# Reshaping a minibinder against a bacterial CULT domain

The target is a bacterial CULT domain-containing protein. Its site comprises strands bearing Y55, F56, A57, L63, F64 and W107, a turn around P59, and a loop that includes D85 and W87.

Target sequence: MLFVQPGLLPEETQKTEDKQQEKPSPTRYVCANCHTPVSDASCLLVIQGDSPNHYFANPDGLLFEILTFSWCQNLRDGSPSVWKDTWFAGYAWTVQYCSGCQIHMGWRYDGSTEPTRFYGIVRERLIEIEEKPD

Starting binder, 92 residues: MRRYLRIKVREGDKTIYQPAVIEGDELRIPNPLNSPSAVSLSLREVAELGREASSLEFDSIEEYLRYLREMRDEGYEAFSKLIEIWERVRRR

In silico complex, binder last:
């Protein structure tokens, strides 16, 4: 063994004191019917309200709890973008279905002001998955 | 001309919104579901709701229902539809 080439990749000297990330993963939100991943708590968004939770009364007297996210995955468009009857002023809605099982999940909202896009998901269509082993 | 309005009703730790859209001479309650269940009120009734609702917030469903019943009792019969809606909301 002629050389020890410590300079190439001396992992001992590269043992950094990186910030340890023992933070738990954000609570995940999955489709209540098929458990396809949809979003997580780090994507919860406060928009036109005091929290990501919104309660809307519709003309049939039904109370809808809507959870708003800046980002969602595994959703499929189910309508054109429509302005009529929006619950969020300044945003057009597009129906969203779960890509895994095709149930109605809520709406994608698109507008010209920031944020230009967000999602409103019917809370009953989501299940929270806690990542802690407790 | 299209104008968006929200009525804010507190109930316990929840804040419940009744969005409303004024378009032409009607007020519509939005329903972005698959159902075409939009409620329309005449312009006269919109003017009264808008005048009173410029205060915009109610501290309970019961307070809002009391306001709606007072308006109906003053002769604004279309408010009966709003009463019907919010009695269903309360029953949940």
């Amino acid at each position: 063994m002629l050389f020890v080439q410590p300079g190439l990749l001396p992992e001992e000297t590269q043992k950094t004191e990186d910030k340890q990330q023992e933070k738990p993963s954000p609570t995940r939100y999955v489709c209540a019917n098929c458990h396809t991943p949809v979003s997580d708590a780090s994507c919860l968004l406060v928009i036109q309200g005091d929290s990501p939770n919104h309660y809307f009364a519709n003309p049939d007297g039904l109370l809808f709890e809507i959870l708003t996210f800046s980002w969602c995955q595994n959703l499929r468009d189910g309508s054109p973008s429509v302005w009529k009857d929006t619950w969020f002023a300044g945003y057009a809605w597009t129906v969203q279905y779960c890509s895994g099982c095709q149930i109605h999940m809520g709406w994608r909202y698109d507008g010209s002001t920031e944020p230009t896009r967000f999602y409103g998901i019917v809370r009953e269509r989501l299940i929270e998955i806690e990542e802690k082993p407790d | 001309m299209r104008r968006y309005l929200r009525i804010k009703v507190r109930e316990g730790d929840k804040t419940i919104y009744q969005p409303a859209v004024i378009e032409g001479d009607e007020l519509r309650i939005p329903n972005p579901l698959n159902s075409p269940s939009a409620v329309s009120l005449s312009l006269r009734e919109v003017a009264e709701l808008g005048r009173e609702a410029s205060s915009l917030e109610f501290d309970s469903i019961e307070e809002y229902l009391r306001y709606l019943r007072e308006m109906r009792d003053e002769g604004y019969e279309a408010f009966s539809k709003l009463i019907e809606i919010w009695e269903r909301v309360r029953r949940r």

The binder initially paired its second strand with the target's backbone, laid a loop against target W87 and W107, and rested its last helix beside the turn. All structures and binding effects here are computational predictions, not experimental measurements. Each candidate carried swaps made in the best design so far, and residues belong to the binder unless assigned to the target.

## Y4T, L33A and S37A

Changing Y to T at position 4, L to A at 33 and S to A at 37 lowered predicted binding. Threonine lost the tyrosine's contact with target A89, while A33 kept target W107 but no longer reached F64. Shortening these side chains probably left hydrophobic surface uncovered.

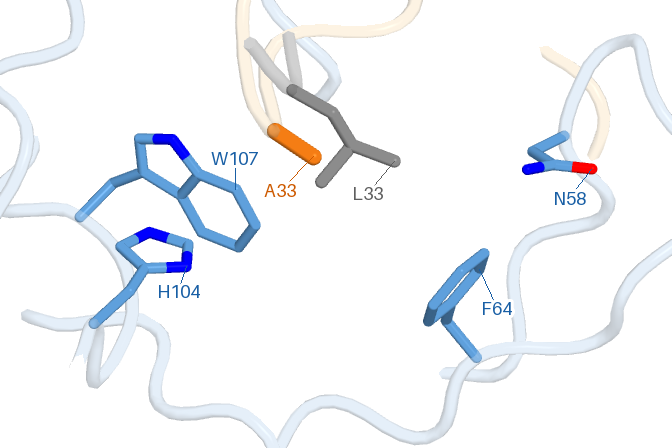
L33A near target F64 and W107, with the old side chain gray, the new one orange and target residues blue. Each close-up shows one of several predicted models, with close polar atoms joined by dashes; the text counts only contacts that most of the models share.

## R2L, K8R and P19K

Together, R to L at position 2, K to R at 8 and P to K at 19 severely impaired predicted binding. No reliable docking emerged. P19 had rested on target F56 and W87, so a charge on that aromatic patch was a plausible culprit.

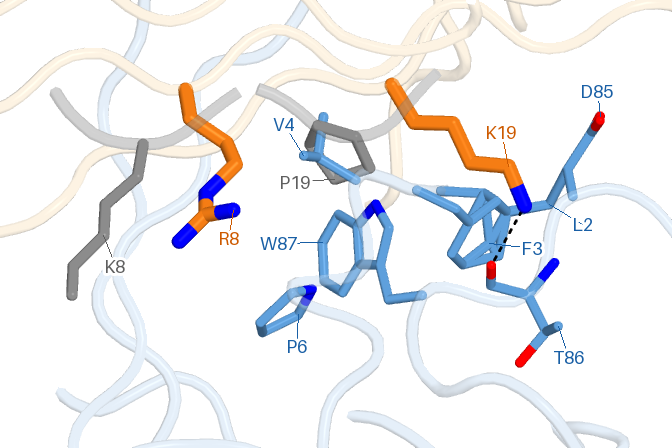
P19K and K8R, with target residues including D85, T86 and W87.

## P32V and W86L

The binder with P to V at position 32 and W to L at 86 was expected to bind far less avidly. Its placement was uncertain. Both swaps removed rings from the interface: P32 had met target W87, W93 and W107, and W86 had covered target A57.

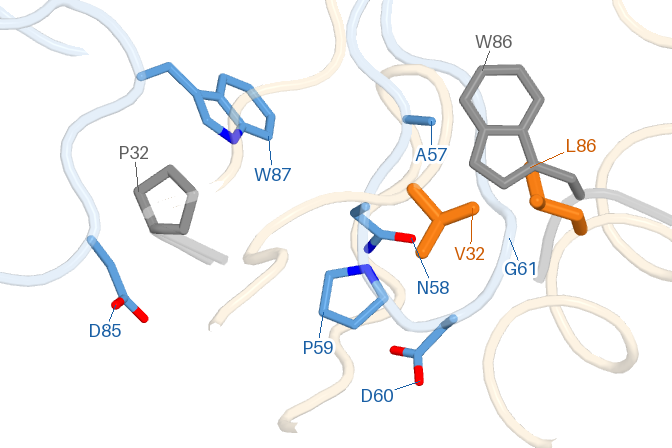
P32V and W86L overlaid on the earlier pose, near target A57 and W87.

## Y17F and P32M

Y to F at position 17 with P to M at 32 was a predicted regression. F17 preserved the strand pairing with target Y55 and A57, and methionine extended its contacts to target T86 and Y109. The contacts did not explain the decline, though losing proline may have loosened the loop.

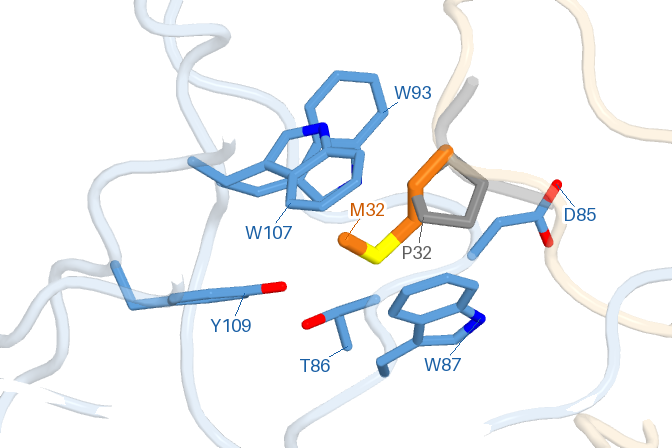
P32M among target W87, W93, W107 and Y109.

## P30E and S37G

With P to E at position 30 and S to G at 37, predicted binding fell sharply. The model found no convincing arrangement. P30 had lain against target D85 and W87, where glutamate could be repelled by the aspartate, and glycine may have weakened the fourth strand.

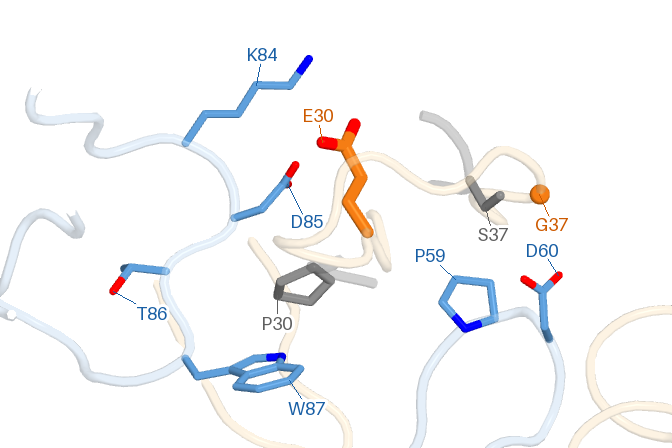
P30E and S37G near target P59, D85 and W87.

## T15I, I29R and S37M

Swapping T to I at position 15, I to R at 29 and S to M at 37 badly hurt computed binding. The complex could not be modelled reliably. I29 had contacted target P59 and S37 had grazed it, so longer replacements may have crowded the turn.

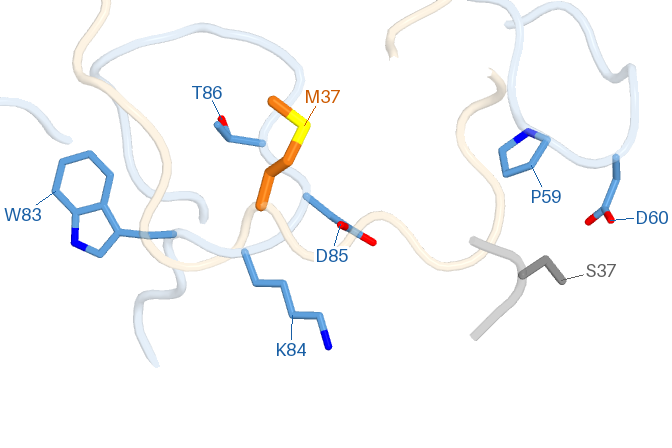
S37M overlaid on the earlier pose, near target P59 and D85.

## I29A, R88G and V89R

The candidate with I to A at position 29, R to G at 88 and V to R at 89 was predicted to bind much more weakly. It had no dependable orientation. I29 had met target P59, and the helix residues target G61, so the swaps probably disturbed both supports for the turn.

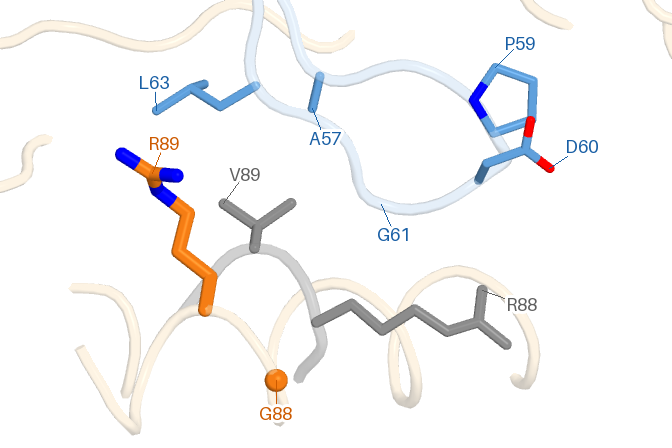
V89R and R88G overlaid on the earlier pose, near target G61 and L63.

## G50A and R92Q

G to A at position 50 with R to Q at 92 gave a predicted improvement. The terminal arginine had leaned on target L62, whereas glutamine hydrogen-bonded to the backbone of target G61 and L63. A50 made no lasting target contact but may have steadied the first helix. Either could have helped, and both were carried forward.

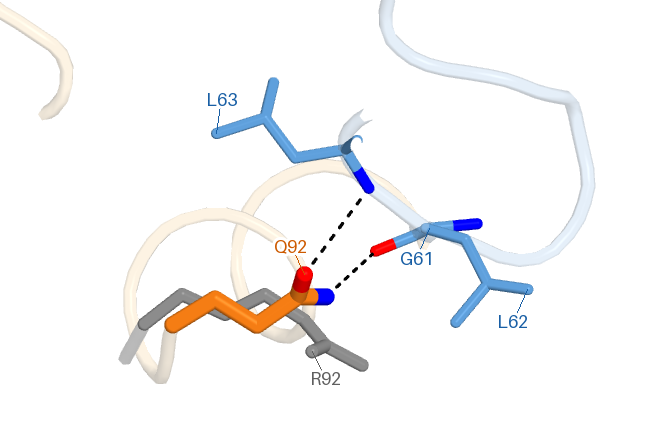
R92Q beside target G61, L62 and L63.

## Y4H, P30G and L33R

Changing Y to H at position 4, P to G at 30 and L to R at 33 cut predicted binding steeply. In the best design so far, Y4 and P30 both hydrogen-bonded to target W87, and their replacements lost those bonds. R33 lay against target W107, but glycine probably left the loop too flexible.

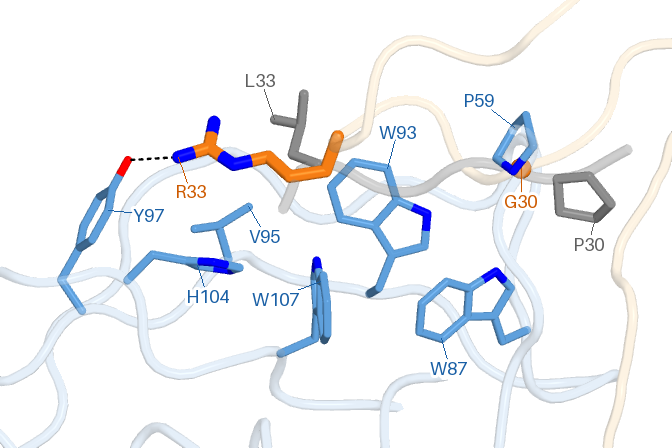
L33R and P30G, with target P59, W87 and W107.

## R88N and Q92E

R to N at position 88 with Q to E at 92 impaired modelled binding. N88 preserved the arginine's contacts with target D60 and G61. E92 kept the hydrogen bond to target L63 but lost that to G61, perhaps because a carboxylate cannot donate to a backbone carbonyl as an amide can.

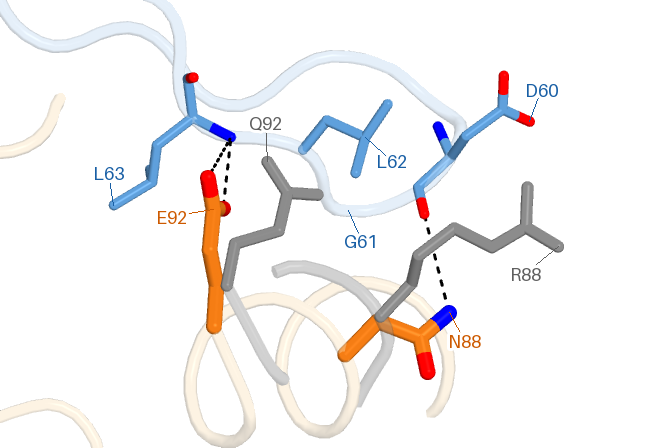
Q92E and R88N beside target D60, G61 and L63.

## Y4D and L43K

The binder with Y to D at position 4 and L to K at 43 was expected to bind less avidly. Aspartate, short and charged, reached neither target W87 nor A89. Position 43 stayed clear of the target, although losing leucine could have unsettled the first helix.

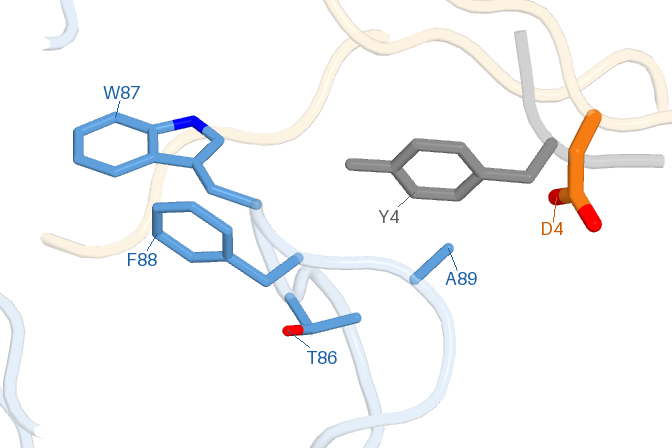
Y4D near target W87 and A89.

## R6Y, K14V and N34G

R to Y at position 6, K to V at 14 and N to G at 34 made a predicted step backward. V14 still met target Y55, while G34 lost a marginal contact with target H104. Y6 hydrogen-bonded to target Q48 but gave up W87 and F56, suggesting that flexible arginine spanned this region better.

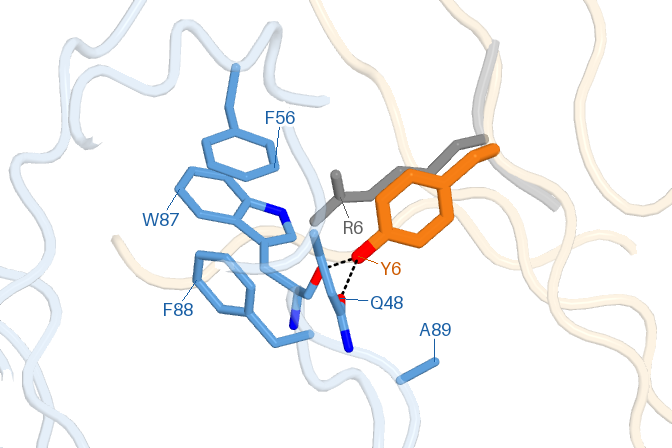
R6Y near target Q48, F56 and W87.

## Y4I and I16Y

With Y to I at position 4 and I to Y at 16, predicted binding dropped greatly. I4 retained target A89 but had no hydroxyl for the backbone of W87. Y16 still contacted target Y55 and L63, yet P30 and R88 lost hydrogen bonds, hinting that the binder had shifted.

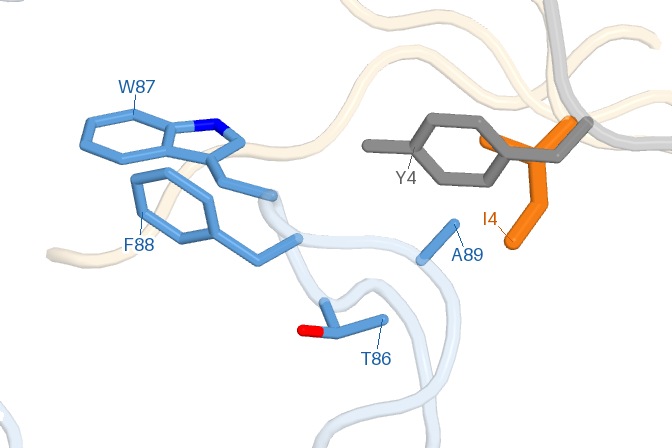
Y4I near target W87 and A89.

## I16F, P32M and N34V

Swapping I to F at position 16, P to M at 32 and N to V at 34 greatly weakened computed binding. F16 kept target Y55 and L63, M32 met target W87 and W107, and V34 settled against target H104. P30 lost its hydrogen bond to target W87, but the contacts hardly explained so large a fall.

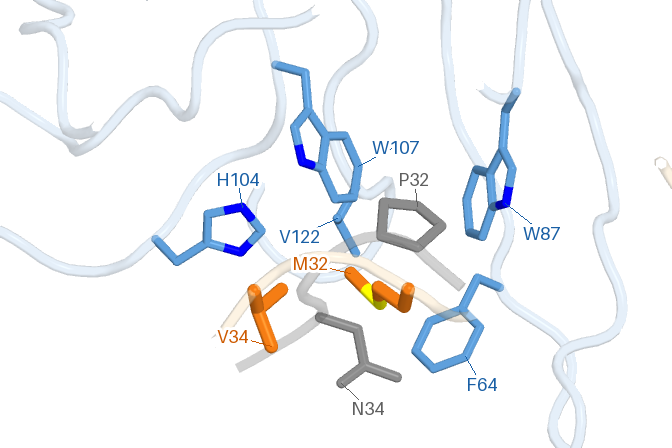
P32M and N34V near target W87, H104 and W107, with the old binder overlaid on the new pose.

## R28L, P30A and S35N

The candidate with R to L at position 28, P to A at 30 and S to N at 35 was predicted to bind less well. Leucine forfeited a salt bridge to target D85, which probably mattered more than relief from the like charge of target K84. A30 lost the hydrogen bond to target W87, and N35 stayed off the interface.

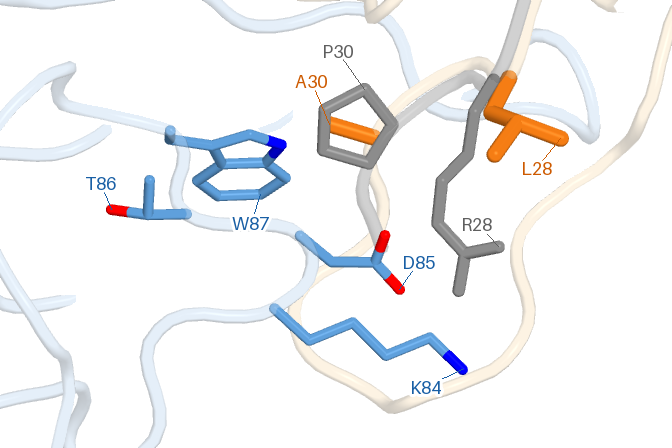
P30A and R28L beside target K84, D85 and W87.

## S35R, S37A and V39I

S to R at position 35, S to A at 37 and V to I at 39 represented a predicted advance. Only A37 touched the target, setting its methyl group against P59. Elsewhere, Y17 gained target D50 and H54, while P30 lost its hydrogen bond to target W87. S37A had also appeared in a weaker candidate, so the gain could not be assigned to it alone. All three swaps were carried forward.

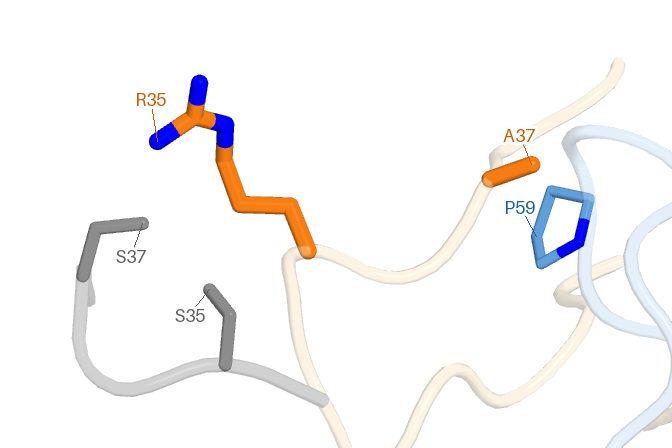
S35R and S37A with target P59, the old binder overlaid on the new pose.

## I16R and R28A

Changing I to R at position 16 and R to A at 28 sharply reduced predicted binding. No trustworthy complex formed. The swaps put charge where isoleucine had covered target Y55 and L63, and removed the salt bridge to target D85; either could have been costly.

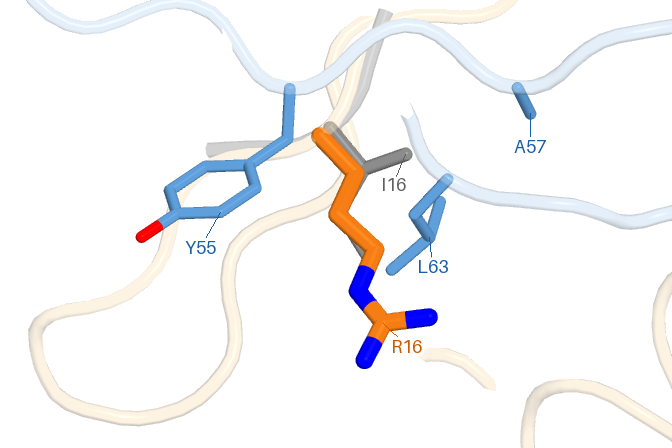
I16R overlaid on the earlier pose, near target Y55, A57 and L63.

## E11D and A38K

E to D at position 11 with A to K at 38 left modelled binding essentially unaltered. Neither strand position engaged the target before or after, which probably explained the tolerance. The swaps were not kept.

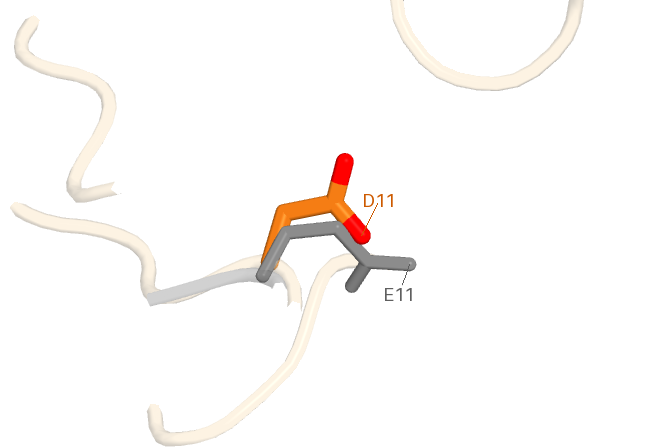
E11D, with no target residue close enough to draw.

## I16K, Q18M and Q92E

The binder with I to K at position 16, Q to M at 18 and Q to E at 92 was expected to bind far less avidly. Its docking was unresolved. Lysine put a charge by target Y55 and L63, a likely liability, and methionine replaced a residue that hydrogen-bonded to the backbone of target A57. Q92 had by then only brushed the target.

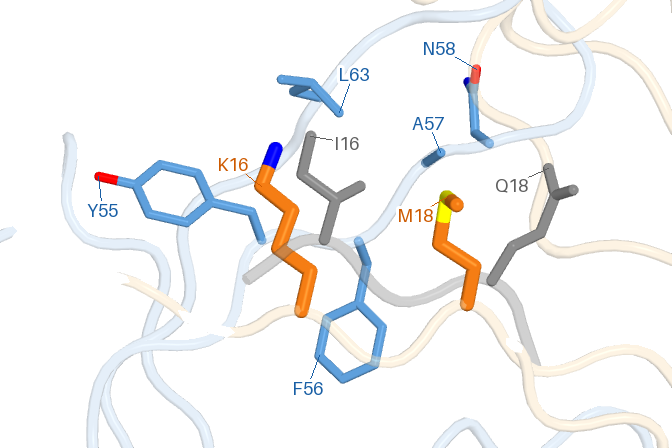
I16K and Q18M overlaid on the earlier pose, near target Y55, A57 and L63.

## The resulting design

The best design overall combined G50A and R92Q with S35R, S37A and V39I. Its interface was modelled with confidence, and its predicted binding was far better than that of the starting binder.

Final sequence: MRRYLRIKVREGDKTIYQPAVIEGDELRIPNPLNRPAAISLSLREVAELAREASSLEFDSIEEYLRYLREMRDEGYEAFSKLIEIWERVRRQ

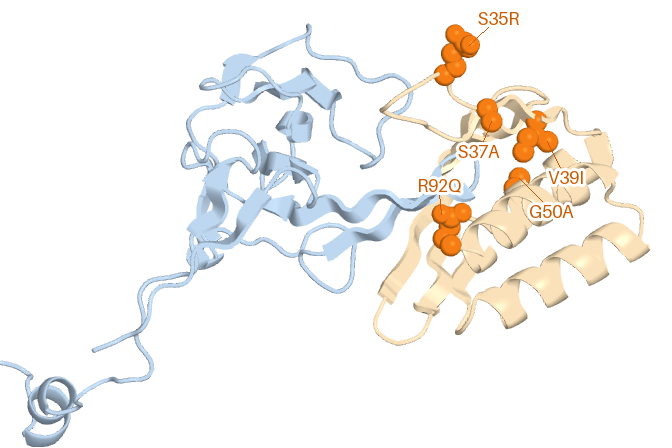
The final complex, with the target pale blue, the binder pale orange and side chains that differ from the start as orange spheres.

## What this target wants

The predictions favor a binder strand, positions 15 to 17, paired with the backbone of target Y55 and A57. They favor isoleucine at 16 against target Y55 and L63, and compact prolines at 19, 30 and 32 around target W87, with leucine at 33 reaching target F64 and W107. Nonpolar I29, A37, I85, W86 and V89 cover the target from A57 to L63.

At the edges, the favored groups are a tyrosine at 4 for the backbone of target W87, an arginine at 6 for that of target Q48, and an arginine at 28 for target D85. Neutral glutamine is preferred at 92, although its hydrogen bonds did not persist.

Because every swap came with others, these preferences remain inferences. The predictions argue against charges on the hydrophobic patches, aromatic rings at 16, and replacing the interface prolines or Y4, even when the new side chain touches more of the target.